# Editing a nanobody against an SH3 domain-containing protein

The target is an SH3 domain-containing protein from Actinomycetes: MAVGEINESSESNGAAEAAGSGEAQQPAALSVQSAGTIYYPVAPGVQVNVRRGPNTGSQIVKVLGENSRVAIRCQTRGETVSGPYGTTDVWDSIAPGQYVSDAYVKTGSDGFVAIRCS

The starting nanobody, numbered sequentially like the target: QVQLQESGGGLVQAGGSLRLSCAASGNTSRINSMGWYRQAPGKERELVASIKSSGSTNYADSVKGRFTISRDNAKNTVYLQMNSLKPEDTAVYYCAAEVEQPPGRSGRPRENPLYWGQGTQVTVSS

Predicted structure:
């Protein structure tokens, strides 16, 4: 029995990052938040660029595939970008030197969900 | 809209050289940069080298000093000269073009898509 929308709430994949594996599939049985790593899906059906900095003028260093999930290391303000999840100046760092516009990441929030990048 | 045709891949011994070419056709006026990305089995597709319309270049650390990207603006063609090849350079190499998008309906910028070639295999044997 599900109550309301279980909107990517079955993120039980913290162990996959310890193994260095690719993104893991999510069970949908229960919404559980732990003290470990939270992963967010990227926008489906579109190419999601990973940039060197928090702006679209910086180098694209890689591209995330459809159905990728990311852990947000920290968040910062940068260029305002419009995307599937709205218009925002928030950028998500997923690794050192790797930024994704939050307009392409389904966090379920208009604000920050992780610490600020310094 | 933008089509990319790659050539020049193949099999080469370690220490050897290859030159990749990529010609862009179609709606090329908004190409912001062109470059090369590579994907080895089980890995993500990652930047090798890019060149902006301004002439500015970027290289992955792993290829600096060995690979050189250049562009012939008259032909909308980029070249990747790959010297001192190593077995770890083995991958499918994809040409990519970053195409500037018009603003979205909100009037704000959108991310620019990369248009991709079909990929060319580079295999470096020891």

All structures and effects on binding here are computed, so treat them as plausible guesses rather than measurements.

## Mutant 1

Q: Do phenylalanine in place of Glu98 and valine in place of Pro109 make the nanobody stickier?

A: No, it is predicted to be far less sticky. Both positions sit in the binder's CDR3 loop. Glu98 forms a salt bridge with the target's Arg51 and rests against its Ile60, while Pro109 makes a backbone hydrogen bond to target Ser82. The mutant has no reliable modelled placement. Losing the charge pair or proline's stiffness could each be responsible.

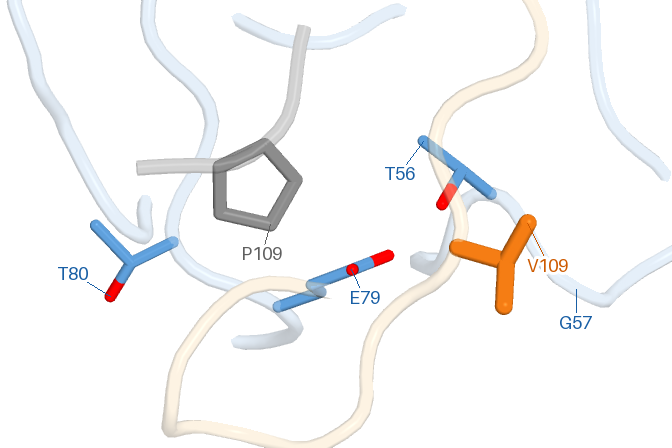
Valine in place of Pro109, overlaid on the earlier pose near target Glu79 and Thr80, with the old side chain gray, the new one orange and target residues blue. Only one of the repeated predictions is pictured each time, with dashes for its possible hydrogen bonds; the text counts only contacts that most of the models share.

## Mutant 2

Q: How is binding affected by asparagine in place of Glu111?

A: Very negatively, by prediction. This CDR3 glutamate hydrogen-bonds to target Asn49, lies against Asn49, Thr56 and Tyr104, and makes a second salt bridge to Arg51. The shorter, neutral asparagine hydrogen-bonds to Asn49 and Arg51 but gives up the packing and the charge pair. Binder Pro109 also loses its bond to Ser82, and new contacts with target Val63 and Glu79 apparently cannot compensate.

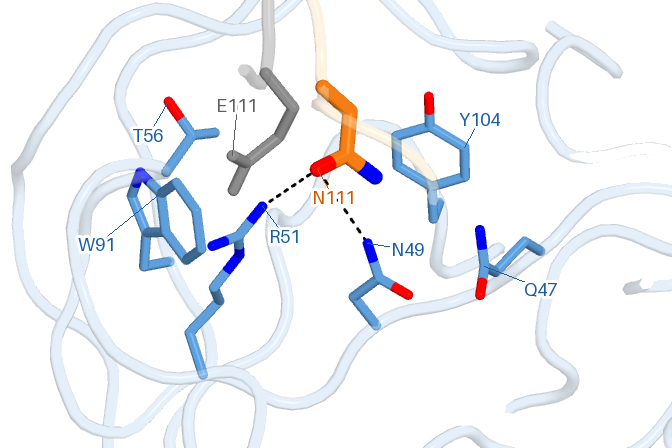
Asparagine in place of Glu111, with target Asn49, Arg51, Thr56 and Tyr104.

## Mutant 3

Q: Which way does affinity shift with valine in place of Ser106 and tryptophan in place of Glu111?

A: Downward; predicted affinity drops sharply. Ser106, in CDR3, only grazes target Ser82 and Thr87. No convincing complex emerges for the mutant. A bulky, uncharged ring beside target Arg51 is the likelier culprit, though the edits are not separated.

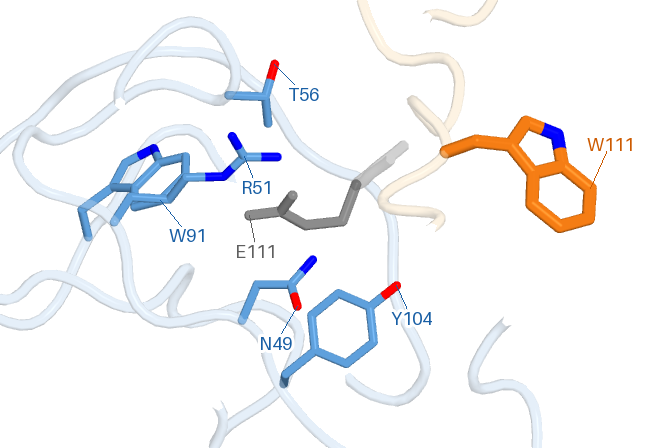
Tryptophan in place of Glu111, with target Asn49, Arg51, Trp91 and Tyr104.

## Mutant 4

Q: What consequence does phenylalanine in place of Leu114 have for binding?

A: Binding is expected to become much weaker. Leu114, near the end of CDR3, makes a hydrophobic contact with target Ile60. Phenylalanine is hydrophobic too, yet the mutant cannot be placed with confidence. Its larger, rigid ring may not fit where leucine does.

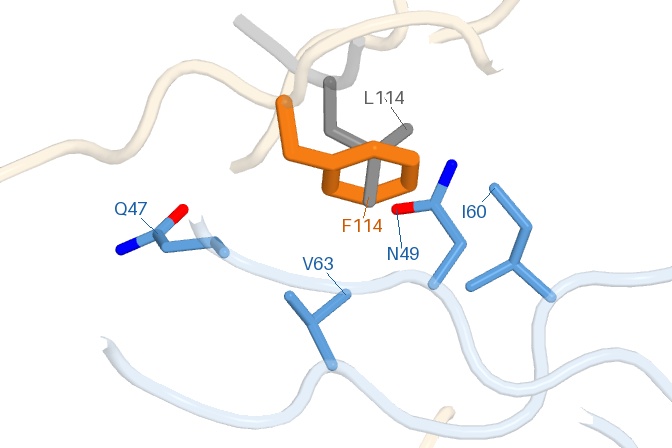
Phenylalanine in place of Leu114, with target Gln47, Ile60 and Val63.

## Mutant 5

Q: What impact does serine in place of Asn58 have on binding strength?

A: Predicted binding strength is essentially unaffected. Asn58, in the binder's CDR2, both touches and hydrogen-bonds to target Gln59. Serine keeps only the touch, and binder Glu46 slips off target Lys62. The hydrogen bond seems dispensable, perhaps because binder Tyr37 and Ser50 also bond to Gln59. The starting design remains the running best.

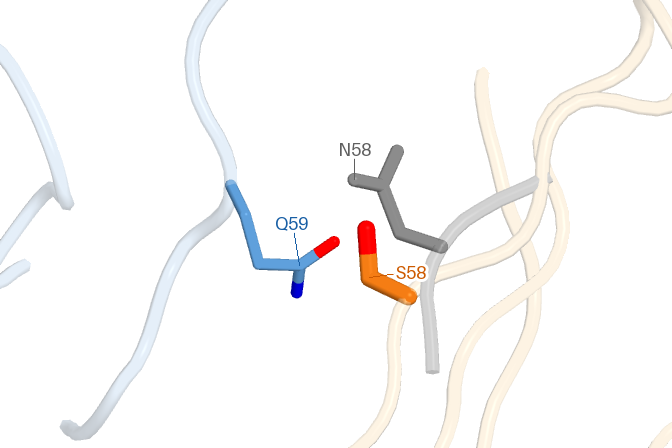
Serine in place of Asn58, with target Gln59.

## Mutant 6

Q: Does glutamine in place of Glu111 leave the target bound more firmly than the running best does?

A: No, far less firmly in the prediction. Glutamine has nearly the same length and shape as glutamate and can still form hydrogen bonds, but it yields no dependable pose. That points to the negative charge, paired with target Arg51, as the property that matters.

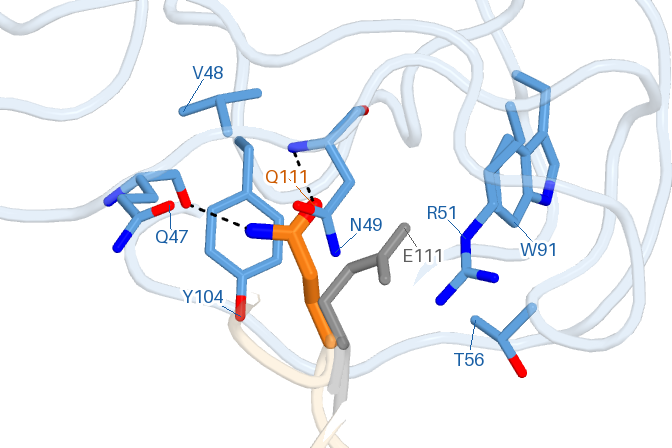
Glutamine in place of Glu111, with target Asn49, Arg51 and Tyr104.

## Mutant 7

Q: Does histidine in place of both Asn58 and Glu111 make the binder stickier?

A: No, the computed complex is much less sticky, and its arrangement is uncertain. One ring replaces a hydrogen-bond partner of target Gln59, and the other a salt-bridge partner of target Arg51. The missing charge could explain the result, leaving histidine's effect at position 58 unknown.

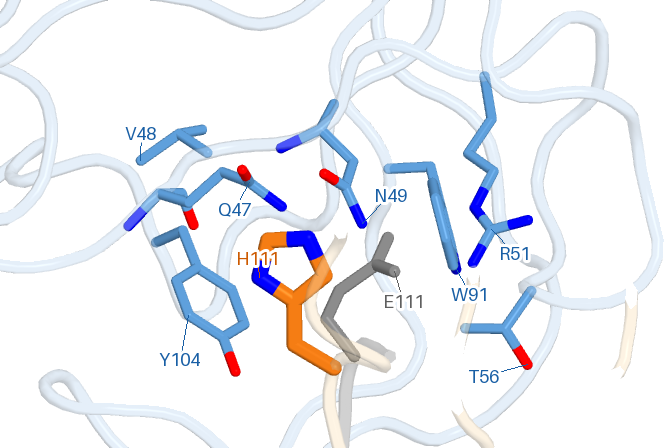
Histidine in place of Glu111, overlaid on the earlier pose near target Asn49, Arg51 and Tyr104.

## Mutant 8

Q: How is binding affected by asparagine in place of Arg110 and aspartate in place of Leu114?

A: Negatively, with a large predicted loss and no trustworthy pose. Arg110, in CDR3, merely brushes target Val81, Ser82 and Tyr104, whereas Leu114 sits against target Ile60. Putting a charge beside that hydrophobic side chain is plausibly costly, but either edit could contribute.

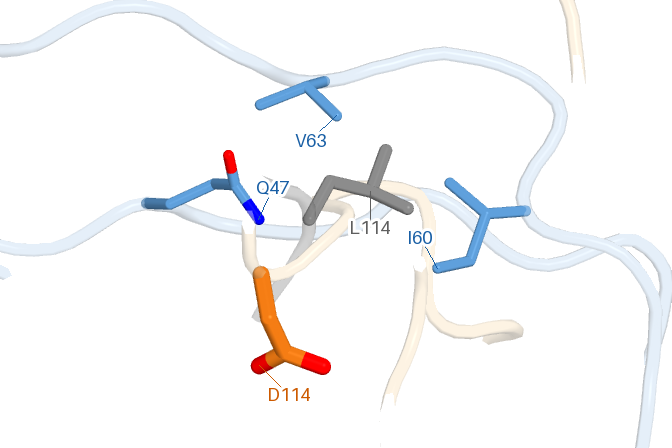
Aspartate in place of Leu114, overlaid on the earlier pose near target Gln47, Ile60 and Val63.

## Mutant 9

Q: In which direction do arginine in place of Glu98 and asparagine in place of Pro113 move affinity?

A: Downward; affinity is predicted to fall steeply, and no clear binding mode remains. Arginine brings a positive charge to a position that paired with target Arg51, so repulsion is a reasonable suspect. Pro113 has only a faint contact with target Gln47, but it may help shape CDR3.

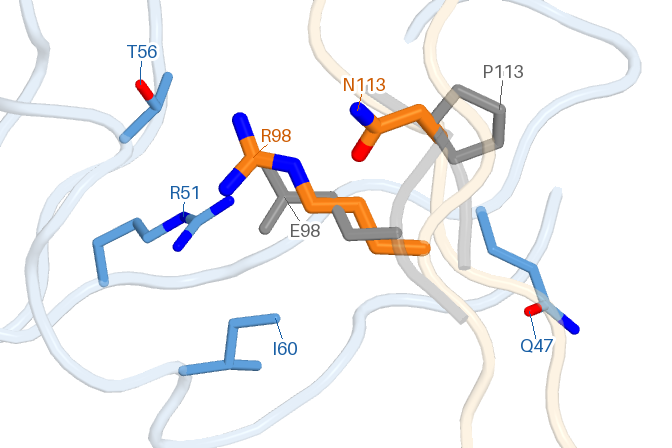
Arginine in place of Glu98 and asparagine in place of Pro113, with target Gln47, Arg51 and Ile60.

## Mutant 10

Q: What consequence does histidine in place of Glu111 have on its own?

A: Modelled binding becomes much weaker, again without a settled pose. This edit is therefore enough to cause a loss like that of mutant 7. Histidine can hydrogen-bond, but it presumably cannot stand in for a carboxylate beside target Arg51.

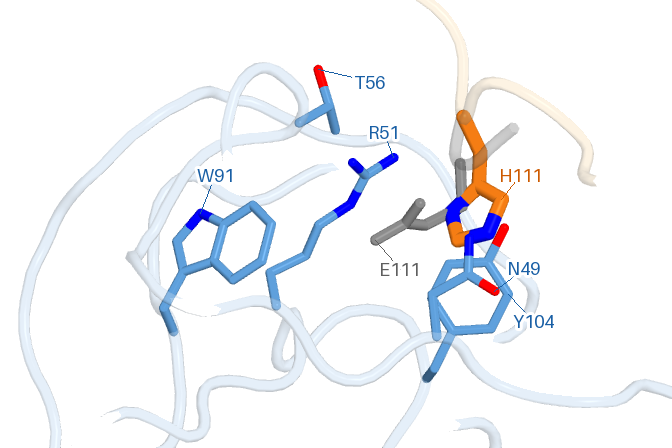
Histidine in place of Glu111, with target Asn49, Arg51, Thr56 and Tyr104.

## Mutant 11

Q: What is the impact of asparagine in place of Ser106 on binding strength?

A: Predicted binding strength increases. Serine hardly reaches the target loop carrying Ser82 and Thr87, while asparagine hydrogen-bonds to Ser82. Its longer polar side chain seems to close the gap. Elsewhere, the binder's framework Arg45 gains a backbone hydrogen bond to target Val63. This mutant becomes the running best, and Asn106 carries forward.

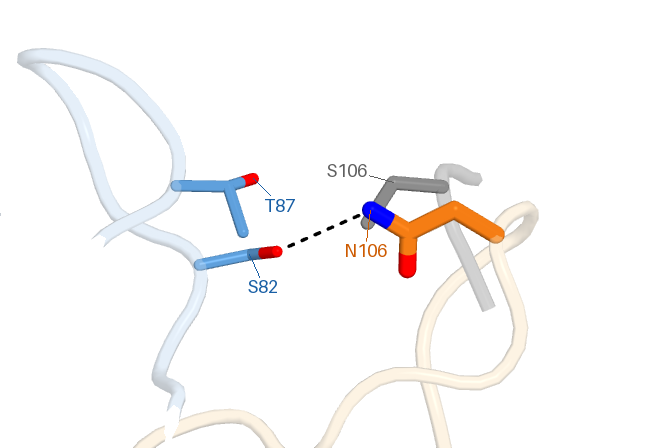
Asparagine in place of Ser106, with target Ser82 and Thr87.

## Mutant 12

Q: With arginine in place of Lys52 and glycine in place of Arg108, is the target held more firmly than by the running best?

A: No, less firmly, according to the prediction. Lys52, in CDR2, hydrogen-bonds to the backbone of target Gly57, which arginine only skims. Arg108, in CDR3, lies against target Thr80 and Thr87, and glycine has no side chain to fill that space. Framework contacts with target Ile60, Lys62 and Val63 also fall away. Each edit removes an interaction, so the blame cannot be divided.

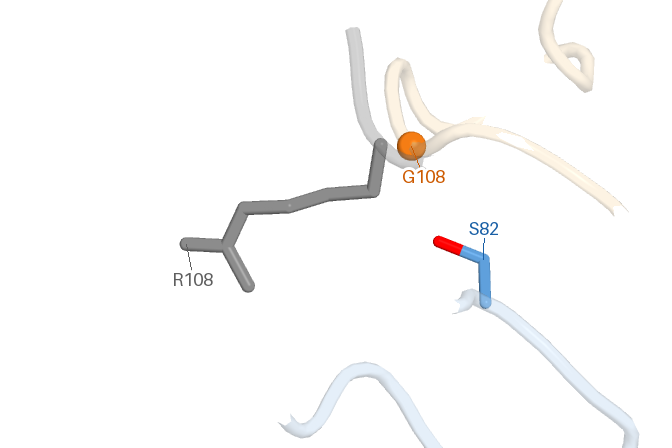
Glycine in place of Arg108 near target Ser82, with the old binder overlaid on the new pose.

## Mutant 13

Q: Do serine in place of Asn58 and asparagine in place of Glu111 make the running best stickier?

A: No, it is expected to be far less sticky. Binder Ser58 still touches target Gln59 and now hydrogen-bonds to target Arg52. Binder Asn111 contacts target Asn49 and Tyr104 but loses Arg51, and the backbone bond to target Val63 disappears. Given what each edit does alone in mutants 2 and 5, the lost glutamate is the probable cause.

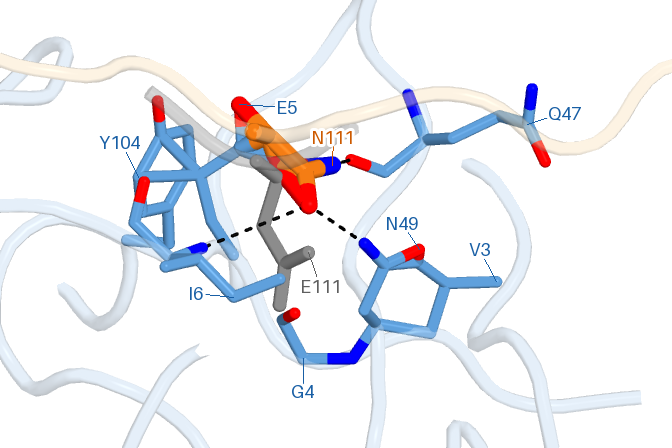
Asparagine in place of Glu111 near target Asn49 and Tyr104, with the old binder overlaid on the new pose.

## Mutant 14

Q: How does binding respond to glutamine in place of Ser50 and methionine in place of Glu111?

A: Very negatively in the model, which finds no convincing placement. Ser50, in CDR2, hydrogen-bonds to target Gln59, and glutamine might crowd that spot. Methionine offers length but no charge for target Arg51, which fits the other losses at position 111. The effect of the edit at 50 stays unresolved.

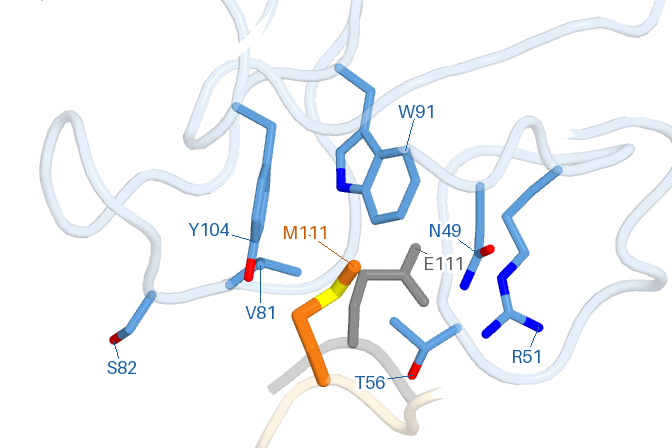
Methionine in place of Glu111, with target Asn49, Arg51, Trp91 and Tyr104.

## Mutant 15

Q: Which way does leucine in place of Asn58 shift affinity?

A: Downward; computed affinity drops a long way. Leucine touches target Gln59 without hydrogen-bonding to it. Serine does the same harmlessly in mutant 5, so that bond is unlikely to be the explanation. Here, though, binder Tyr37 also loses its hydrogen bond to Gln59 and Leu47 loses its packing there, while Lys52 moves into contact. The bulkier, nonpolar side chain appears to disturb the cluster around Gln59.

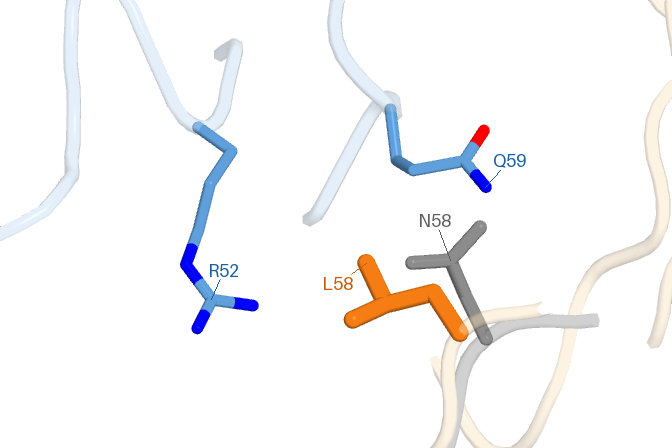
Leucine in place of Asn58, with target Arg52 and Gln59.

## Mutant 16

Q: What consequence do aspartate in place of Glu98 and asparagine in place of Leu114 have for binding?

A: Binding is predicted to become far weaker, with no reliable pose. Aspartate keeps the charge but is one carbon shorter, so it may fall short of target Arg51. Asparagine is close to leucine in size but polar. Both original residues rest on target Ile60, and either edit could spoil that contact.

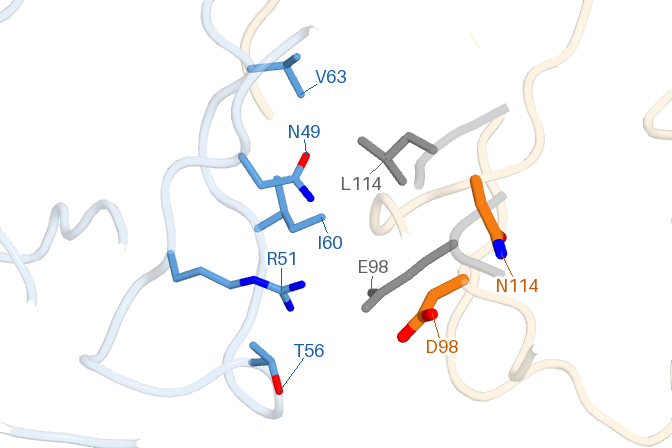
Aspartate in place of Glu98 and asparagine in place of Leu114, with target Arg51, Ile60 and Val63.

## Mutant 17

Q: What impact do phenylalanine in place of Arg108 and tyrosine in place of Arg110 have on binding strength?

A: Modelled binding strength increases. Phenylalanine keeps arginine's packing against target Thr80 and Thr87, suggesting that this spot needs no positive charge. Tyrosine settles onto target Ser82 and Gly83, where Arg110 made only glancing contact with Thr56 and Ser82. Binder Glu111 also gains a backbone hydrogen bond to target Tyr104. Flat rings may suit this loop of small residues, though neither edit can take sole credit. Both join Asn106 in the new running best.

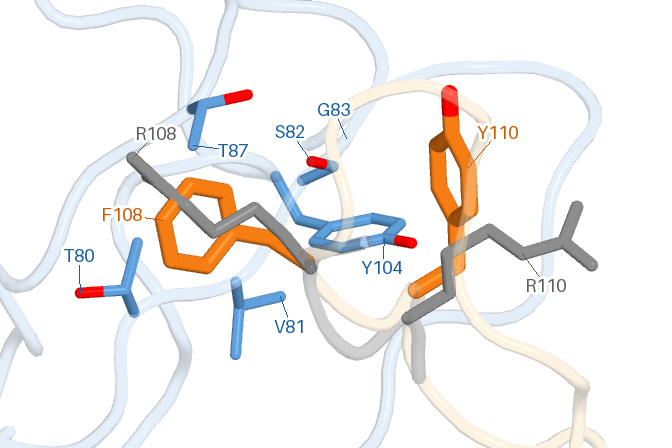
Phenylalanine in place of Arg108 and tyrosine in place of Arg110, with target Thr80, Ser82, Gly83 and Thr87.

## Mutant 18

Q: Do arginine in place of Lys52 and leucine in place of Asn106 leave the target bound more firmly than the running best does?

A: No, the predicted hold is less firm. Arginine again misses lysine's hydrogen bond to the backbone of target Gly57. In the running best, Asn106 hydrogen-bonds to both target Ser82 and Thr87, while leucine has no polar group and makes no lasting contact. Either loss could account for the decline.

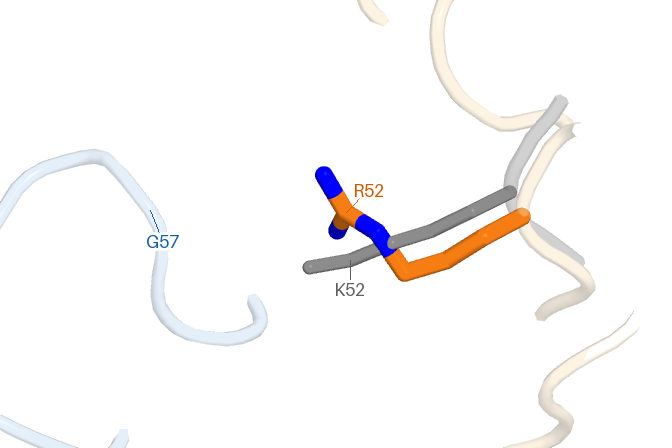
Arginine in place of Lys52, with target Gly57.

## What this target wants

The best design overall is mutant 17, which adds Asn106, Phe108 and Tyr110 to the starting nanobody. It has a confidently modelled interface and is predicted to bind better than the start.

Its sequence: QVQLQESGGGLVQAGGSLRLSCAASGNTSRINSMGWYRQAPGKERELVASIKSSGSTNYADSVKGRFTISRDNAKNTVYLQMNSLKPEDTAVYYCAAEVEQPPGRNGFPYENPLYWGQGTQVTVSS

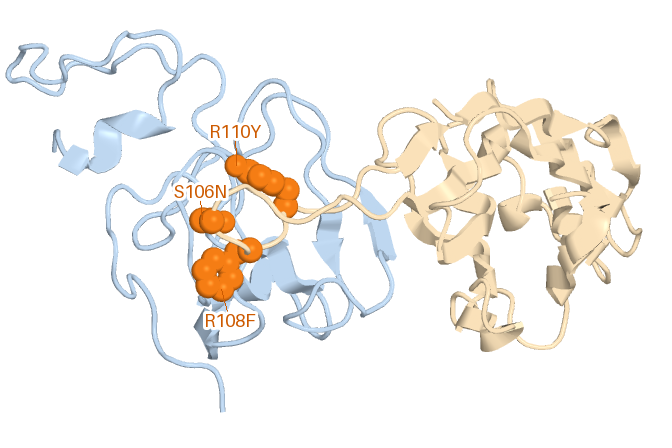
The final complex, with the target pale blue, the binder pale orange and the side chains that differ from the start as orange spheres.

Above all, the predictions favor glutamate at binder position 111, paired with target Arg51 beside Asn49 and Tyr104. Every replacement tried fares far worse, even glutamine. They also favor keeping Glu98 on the same arginine, although it is only ever edited alongside another residue, and Leu114 against target Ile60.

Target Gln59 is held by binder Tyr37, Leu47, Ser50 and Asn58, with a small polar residue preferred at 58. Nearby, binder Lys52 bonds to the backbone of Gly57. The unedited framework also pairs Glu44 with target Lys62, bonds backbone to backbone with Val61 and Val63, and reaches Gln47 through Trp116.

The predicted gains come where CDR3 meets the target loop from Thr80 to Thr87. There the models favor a hydrogen-bonding asparagine at 106 and an aromatic pair at 108 and 110, with Pro109 retained between them.

The predictions argue against removing the charge at 111, a larger ring at 114 and leucine at 58. With less certainty, since these edits come in pairs, they also discourage polar residues at 114, arginine at 52, glycine at 108 and nonpolar residues at 106.